The starting design is an 89-residue helical minibinder that lays its first two helices across the strands of Immunity protein 74.

Target sequence: MKITGTRSTITFDLENGFLLKAQGELLINKKFVVYKDSMTHWEPPHENLPITPREIDNIINMAKKMESDQTIQLDFI

Starting design: SPENASPEEQREVKIQLGRALRLFALLLEYVLEAIERGDREELRLIERVFEEMSRKTREVSRFSRDPALVRAVRRVELYTRELLEKYAQ

Computed backbone of the complex, before any changes:
């Protein structure tokens, strides 16, 4: 999985053609907060496919395991 | 204007206030941790973010028809502000 972002958005690229773009806030000390209620739709061309709570949890767990390889700490709220 | 807000606009305001509540709770957690470490520089940086979020939240709150939610958000915000005023010197 690859993670990219702006000051207010974050994209979780699953490297299989599925991307999830979420809303967040860049905070101090290299902390980024992600609003879980914005993790709702796949990016085109898959925007009409459902995203399940288990899939959201898997993305969160993968993102947290990647923190040792990242300079940014992620908090999901 | 709050009296002219559509049901969709009220739903969006409620989402934004719910996010603000969760964000202020997270900032409070960061403040408490920085106080415990005695990290005044981190407290001052948190204070800058807090003030920006506080201004944005006040703007959104003007459009709410849910005074109980506004009060809940304000309560967490005010407690966080009290700690920052006391310890971010």
């Amino acid at each position: 999985m690859k993670i990219t972002g702006t000051r207010s958005t974050i994209t979780f690229d699953l490297e299989n053609g599925f991307l999830l773009k979420a809303q967040g806030e860049l905070l101090i000390n290299k902390k980024f907060v992600v609003y879980k209620d914005s993790m709702t739709h796949w990016e085109p061309p898959h925007e009409n496919l459902p995203i399940t709570p288990r899939e959201i949890d898997n993305i969160i767990n993968m993102a947290k395991k990647m923190e040792s390889d990242q300079t940014i700490q992620l908090d999901f709220i | 204007s709050p009296e002219n807000a559509s049901p969709e606009e009220q739903r969006e305001v409620k989402i934004q206030l719910g996010r603000a509540l969760r964000l202020f709770a997270l900032l409070l957690e960061y403040v408490l941790e920085a106080i415990e470490r005695g990290d005044r520089e981190e407290l001052r940086l948190i204070e800058r973010v807090f003030e920006e979020m506080s201004r944005k939240t006040r703007e959104v709150s003007r459009f709410s028809r849910d005074p109980a939610l506004v009060r809940a958000v304000r309560r967490v915000e005010l407690y966080t502000r009290e700690l920052l005023e006391k310890y971010a010197q």

All structures and binding effects described here are computed predictions rather than laboratory measurements.

On binder helix 1, R19 and R22 form salt bridges with target D37 and rest against target Y35 and I77, respectively. Further along, L23 meets target L27, L26 covers target V33 and D75, and Y30 lies against target K31 while hydrogen bonding to target D75. On helix 2, E42 and I46 touch target loop residue I28, V49 meets target L27, and M53 meets target E25. Each step changes the binder, working from the best design so far and being compared with it.

The first step examines R19A+E42L+I46N, and the predicted result is a large loss of binding. Alanine cannot reproduce the arginine's bridge to target D37, and both side chains that met target I28 are replaced too. The variant has no reliable modelled placement, so the loss cannot be traced to a particular contact.

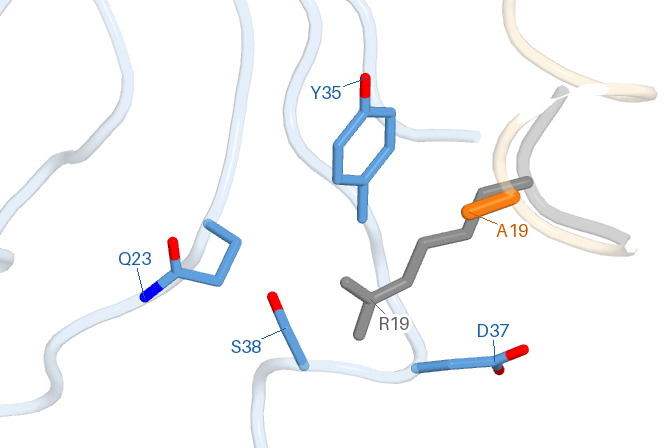
R19A beside target Q23, Y35, D37 and S38, with the old side chain gray, the new one orange and target residues blue. Each close-up shows one of several predicted models, with close polar atoms joined by dashes; some don't hold up in repeat predictions, and the text doesn't count them.

Bearing R19A+E42K, the binder is predicted to bind far less strongly. Position 19 again loses its charge and its reach toward target Y35 and D37, while the charge beside target I28 is reversed. No dependable arrangement emerges, and suspicion falls on the recurring R19A, although it is not isolated.

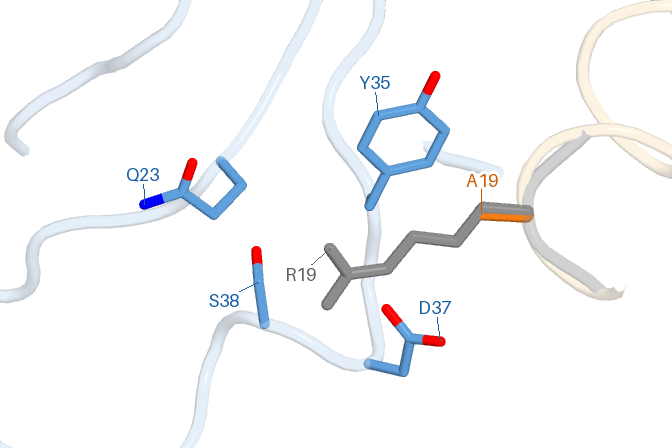
R19A laid onto the earlier design's pose, with target Q23, Y35, D37 and S38.

With R19K+R22H in place, the modelled binder falls far short of the starting design. Its position on the target is uncertain. Lysine keeps the charge but lacks arginine's flat guanidinium group, and histidine is shorter and mostly neutral, so the site around target D37 may need more than a nearby positive charge.

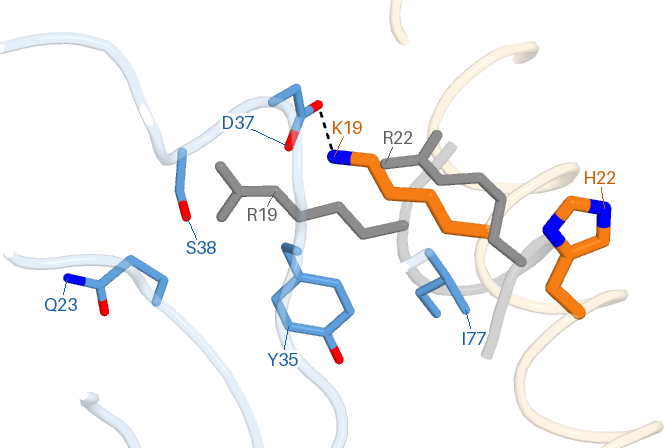
R19K+R22H near target Y35, D37 and I77.

For L23H+Y30V, the computed result is a large loss of binding. Histidine brings a polar ring to where leucine met target L27, and valine cannot supply tyrosine's hydrogen bond to target D75. Either could be costly, but there is no trustworthy complex to inspect.

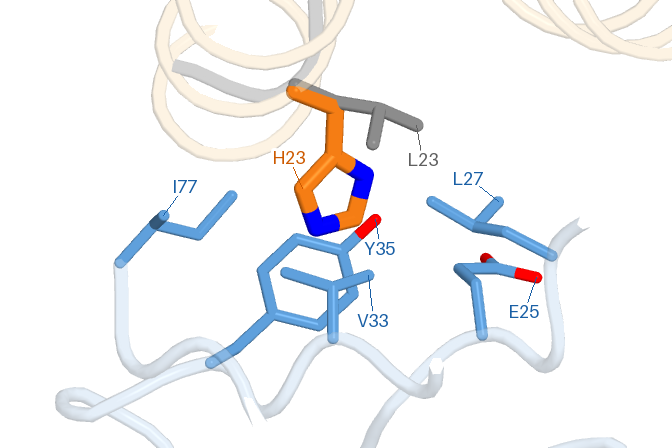
L23H superimposed on the earlier design's pose, with target E25, L27 and V33.

Carrying L23F+V49P+L83V, the binder is expected to bind more strongly. F23 keeps the contact with target L27 and extends to target E25, P49 still touches target L27, and position 83 on helix 3 has no lasting contact before or after. The broader ring plausibly covers the strands better, whereas proline usually strains a helix, but the contributions are not separated. All three changes are carried forward.

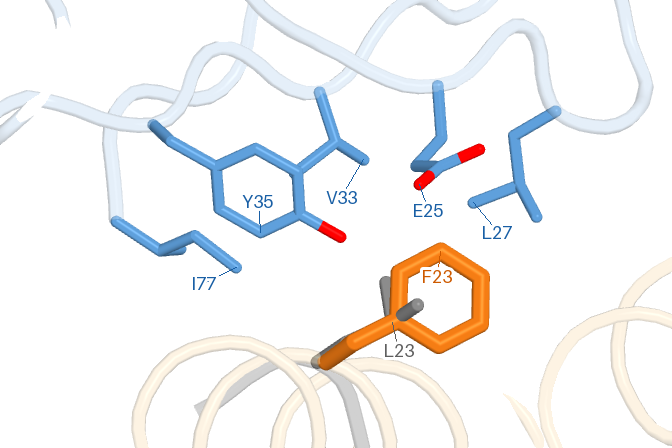
L23F among target E25, L27, V33, Y35 and I77.

With Y30F+E52V, the binder is predicted to underperform the best design so far. F30 lies against target L27 and K31 as tyrosine did, but without the hydroxyl it loses the hydrogen bond to target D75. That seems the likelier cause, since binder E52 only grazed target R7, a contact valine does not maintain.

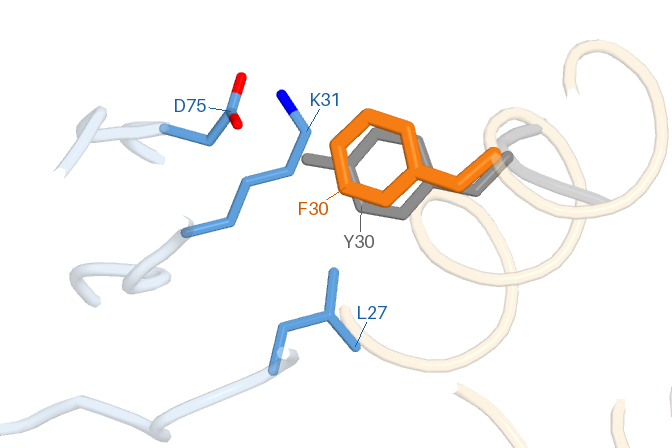
Y30F beside target L27, K31 and D75.

The next step examines R22V+Y30M, and predicted binding drops sharply. Valine cannot form the salt bridge to target D37, and methionine has no hydroxyl to offer target D75. Losing polar attachments at separate points on helix 1 may be why the variant finds no clear placement.

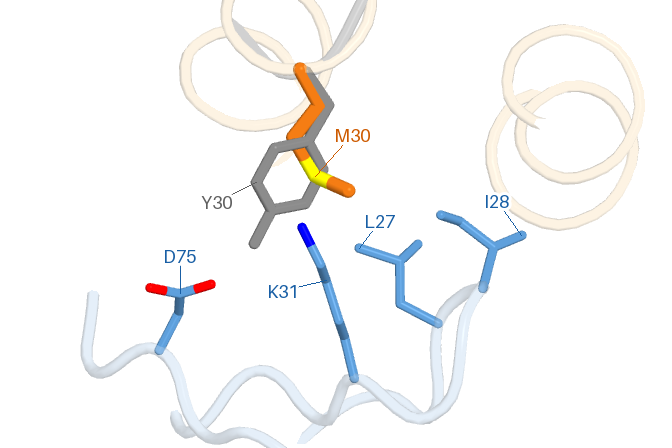
Y30M laid onto the earlier design's pose, with target L27, I28, K31 and D75.

Bearing P49L+M53K, the binder is predicted to hold the target more tightly. L49 reaches target I28 as well as target L27, and K53 makes a salt bridge with target E25, which methionine merely touched. Binder K56 gives up its own bridge to that glutamate, and binder L27 and I46 lose contact with target L27 and I28, respectively. A better helix former and a well-placed charge may together outweigh these losses. Both changes are kept.

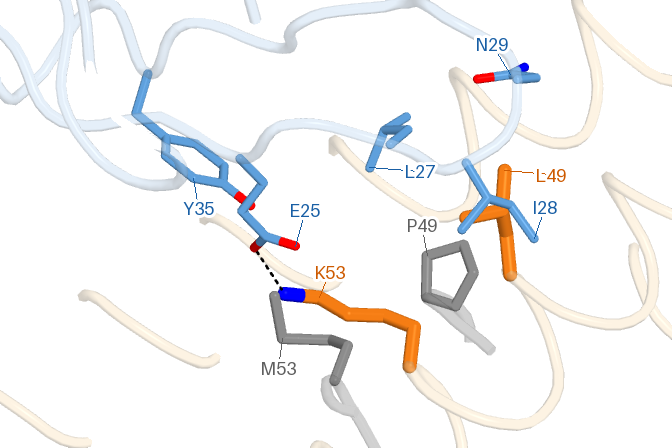
P49L+M53K with target E25, L27, I28, N29 and Y35.

With R22N+E42L in place, computed binding is far weaker than for the best design so far. Asparagine lacks the charge and length with which R22 engaged target D37 and I77, and leucine cannot make the hydrogen bond that E42 by now forms with target N29. The bound geometry is too uncertain to say which matters more.

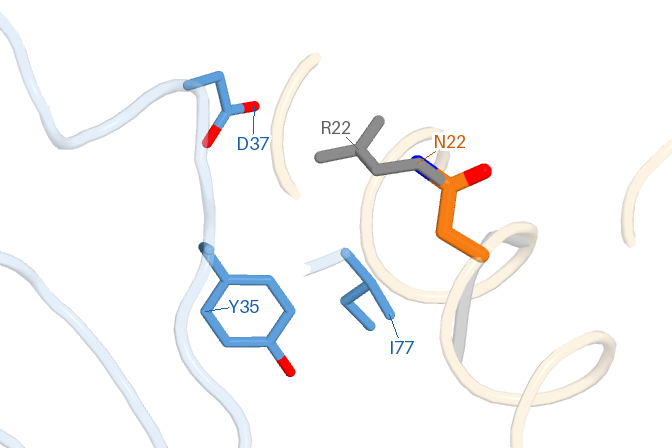
R22N superimposed on the earlier design's pose, with target Y35, D37 and I77.

For N4D+I35V, the predicted result is a gain in binding. Neither position 4, in a binder loop, nor position 35, on helix 1, has a persistent contact with the target before or after. Binder R19 acquires a hydrogen bond to target Q23, but the contacts do not explain how these changes help. Both are carried forward.

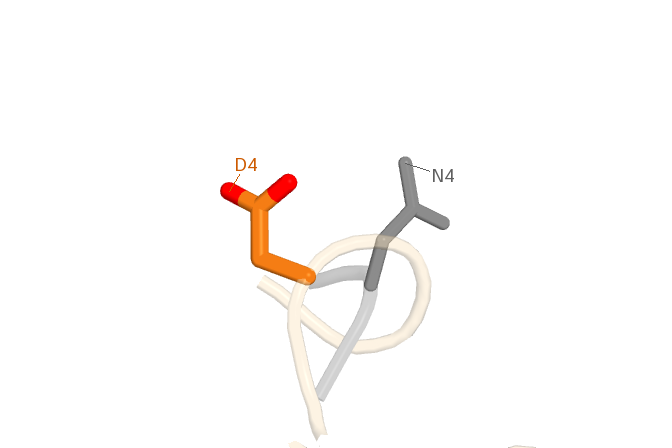
N4D, with no target residue close enough to be drawn.

Carrying F23Y+L26F, the binder is expected to bind less strongly. Y23 keeps target L27 and exchanges target I77 for E25 and V33, while F26 adds target L27 to its partners. Binder Y30 gains contact with target L27 and I28 but loses its hydrogen bond to target D75. The links from R19 to target Q23 and from L45 to target N29 also disappear, suggesting that extra bulk in the centre displaces the surrounding interactions.

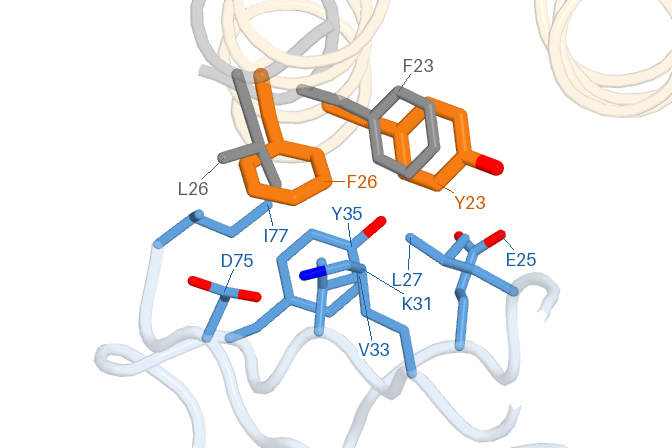
F23Y+L26F among target E25, L27, V33, D75 and I77.

With R19Q+R22D+Y30L, the binder is predicted to trail the best design so far by a wide margin. Both arginines that paired with target D37 are gone, one replaced by an acid likely to repel it, and the hydroxyl facing target D75 is removed. No convincing bound arrangement remains.

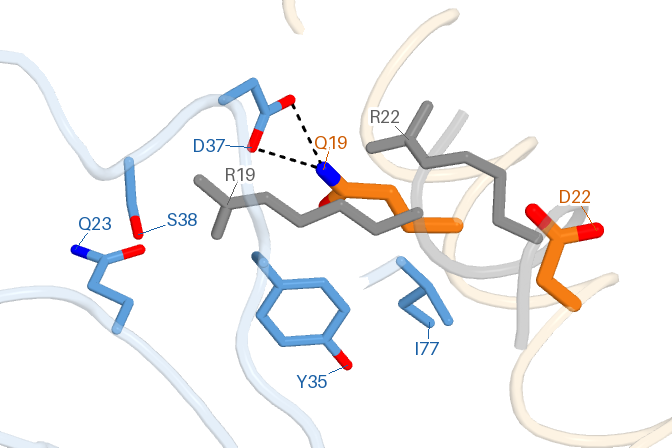
R19Q+R22D near target Q23, Y35, D37 and I77.

Examining L45D+R48E gives a computed loss of binding. On helix 2, L45 lay against target I28 and N29, and R48 against target I28. D45 retains only target I28, E48 makes no lasting contact, and binder E42 loses its hydrogen bond to target N29. The acids probably cover this loop poorly, and a new hydrogen bond from K53 to target Y35 does not make up the difference.

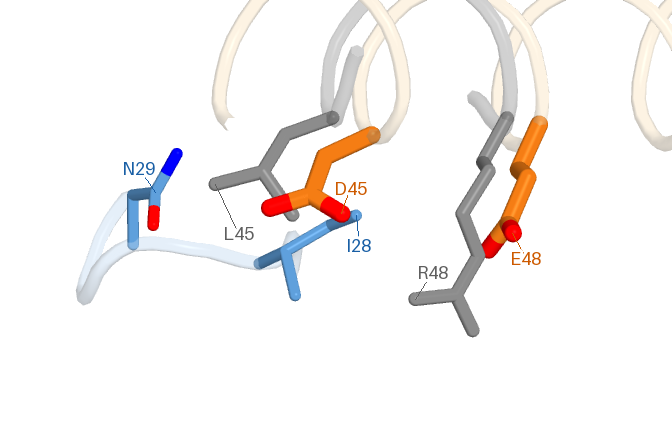
L45D+R48E beside target I28 and N29.

Bearing R19Q+Y30L, the binder has much weaker predicted affinity. Q19 still rests on target Y35, but offers target D37 a hydrogen bond in place of a salt bridge and no longer bonds to target Q23. L30 only brushes target L27 and K31, losing the bond to target D75, and binder L26 slips off target D75 and I77. New contacts elsewhere, including those of E42 and I46 with target I28, apparently cannot compensate for a loosened helix 1.

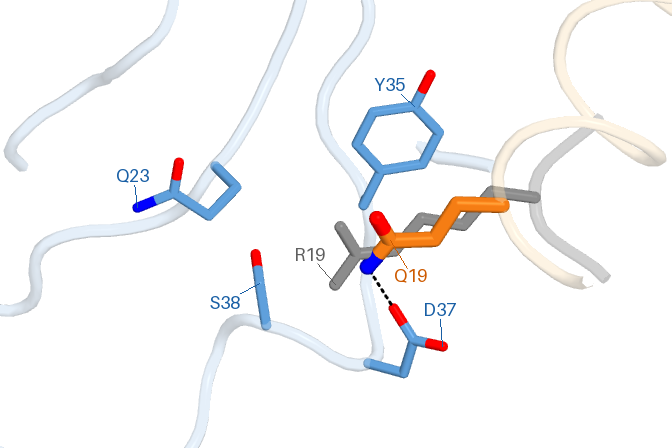
R19Q with target Q23, Y35, D37 and S38.

With R19N+R22D+L45N in place, modelled binding falls far below that of the best design so far. The binder cannot be placed reliably. A short amide and an acid presumably fail to hold target D37 as the arginines did, while N45 offers less nonpolar surface to target I28.

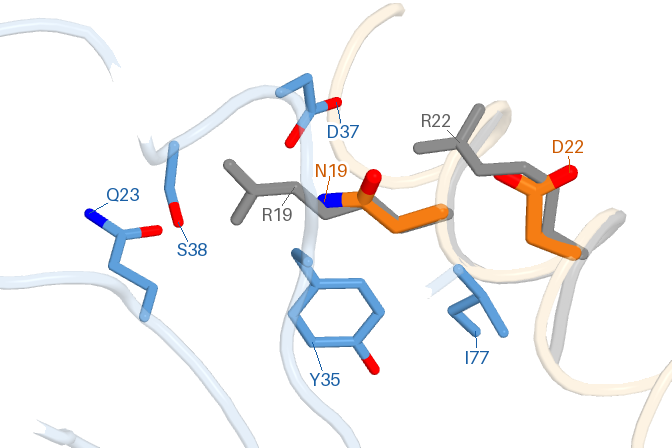
R19N+R22D laid onto the earlier design's pose, with target Y35, D37 and I77.

For E42G+L49A, the prediction is a large loss of binding. G42 gives up the hydrogen bond to target N29, and A49 touches only target L27, where leucine also reached target I28 and N29. Binder R48 leaves target I28, and R19 loses its bond to target Q23. Such small residues probably leave the target loop uncovered, and glycine may also loosen helix 2.

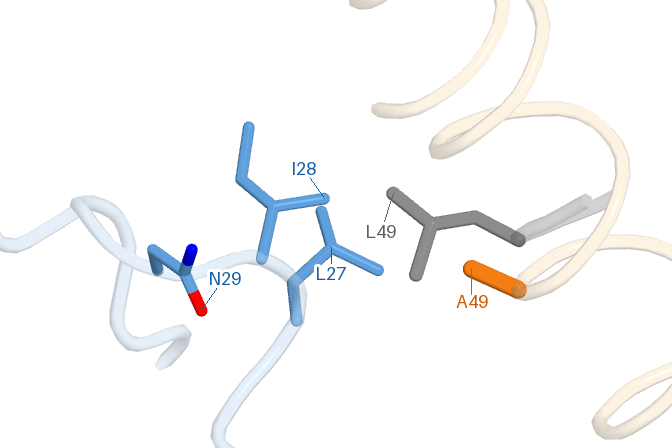
L49A beside target L27, I28 and N29.

Carrying R19K+Y30W, the binder is computed to bind far less strongly. Although both changes preserve chemical class, no well-defined complex results. Lysine may be unable to span target Q23 and D37 as arginine does, and tryptophan is bulkier than tyrosine and lacks its hydroxyl for target D75.

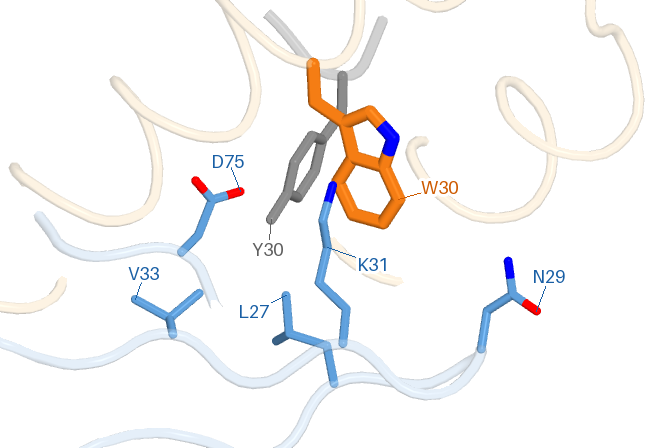
Y30W among target L27, N29, K31, V33 and D75.

With I15N+Y30R, the binder is predicted to perform far worse than the best design so far. R30 forms a salt bridge with target D75, but its positive charge also sits close to target K31, and repulsion may offset the pairing. On the same helix, N15 loses isoleucine's glancing contact with target D37. Binder R19, L45 and R48 also let go of target Q23, N29 and I28, respectively, so the cost may be spread across the interface.

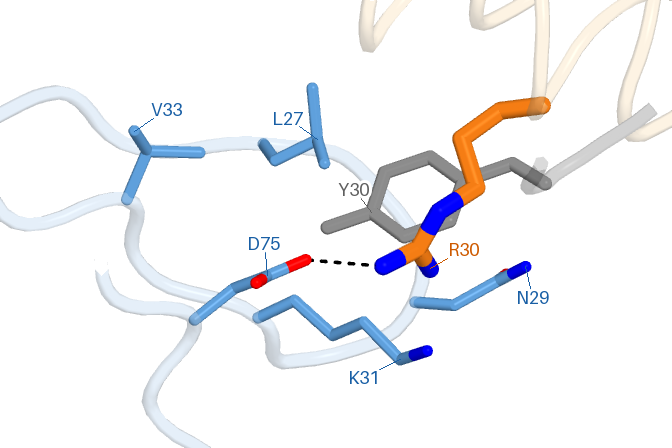
Y30R near target L27, K31 and D75.

The L26V+Y30N variant gives a predicted loss of binding. V26 retains target I77 but no longer reaches target V33 or D75, and N30 hydrogen bonds to target K31 instead of D75. Binder L45 leaves the target loop as E42 and I46 move against it. The shorter side chains seem unable to fill the space that leucine and tyrosine occupied.

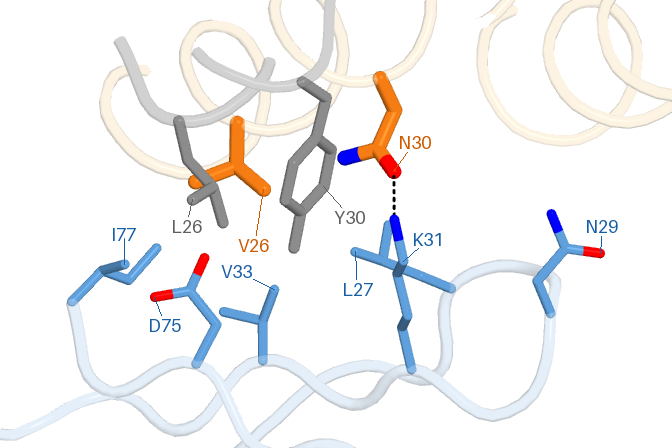
L26V+Y30N with target K31, V33, D75 and I77.

The best design overall is therefore the one produced by the N4D+I35V step. It differs from the start by N4D+L23F+I35V+V49L+M53K+L83V and is predicted to bind far better, with a confidently modelled interface.

Final design: SPEDASPEEQREVKIQLGRALRFFALLLEYVLEAVERGDREELRLIERLFEEKSRKTREVSRFSRDPALVRAVRRVELYTREVLEKYAQ

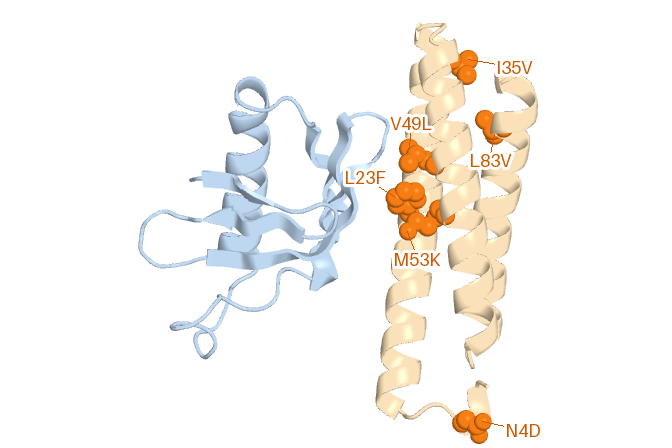
The whole final complex, with the target pale blue, the binder pale orange and the side chains that differ from the start as orange spheres.

Against this target, the predictions favor a nonpolar centre flanked by specific polar contacts, though every step combines changes and individual roles remain inferences. On binder helix 1, they favor arginines at 19 and 22, paired with target D37 and lying on target Y35 and I77, and tyrosine at 30, which bonds to target D75 without bringing a charge near target K31. Between them, phenylalanine at 23 and leucine at 26 cover target L27, V33 and I77. On helix 2, the favored set is leucine at 45 and 49 and arginine at 48 around target I28, glutamate at 42 for target N29, and lysine at 53 for target E25.

The predictions argue against replacing binder R19, R22 or Y30, even with similar residues, against enlarging positions 23 and 26 together beyond phenylalanine and leucine, and against acids at 45 and 48 or very small residues at 42 and 49.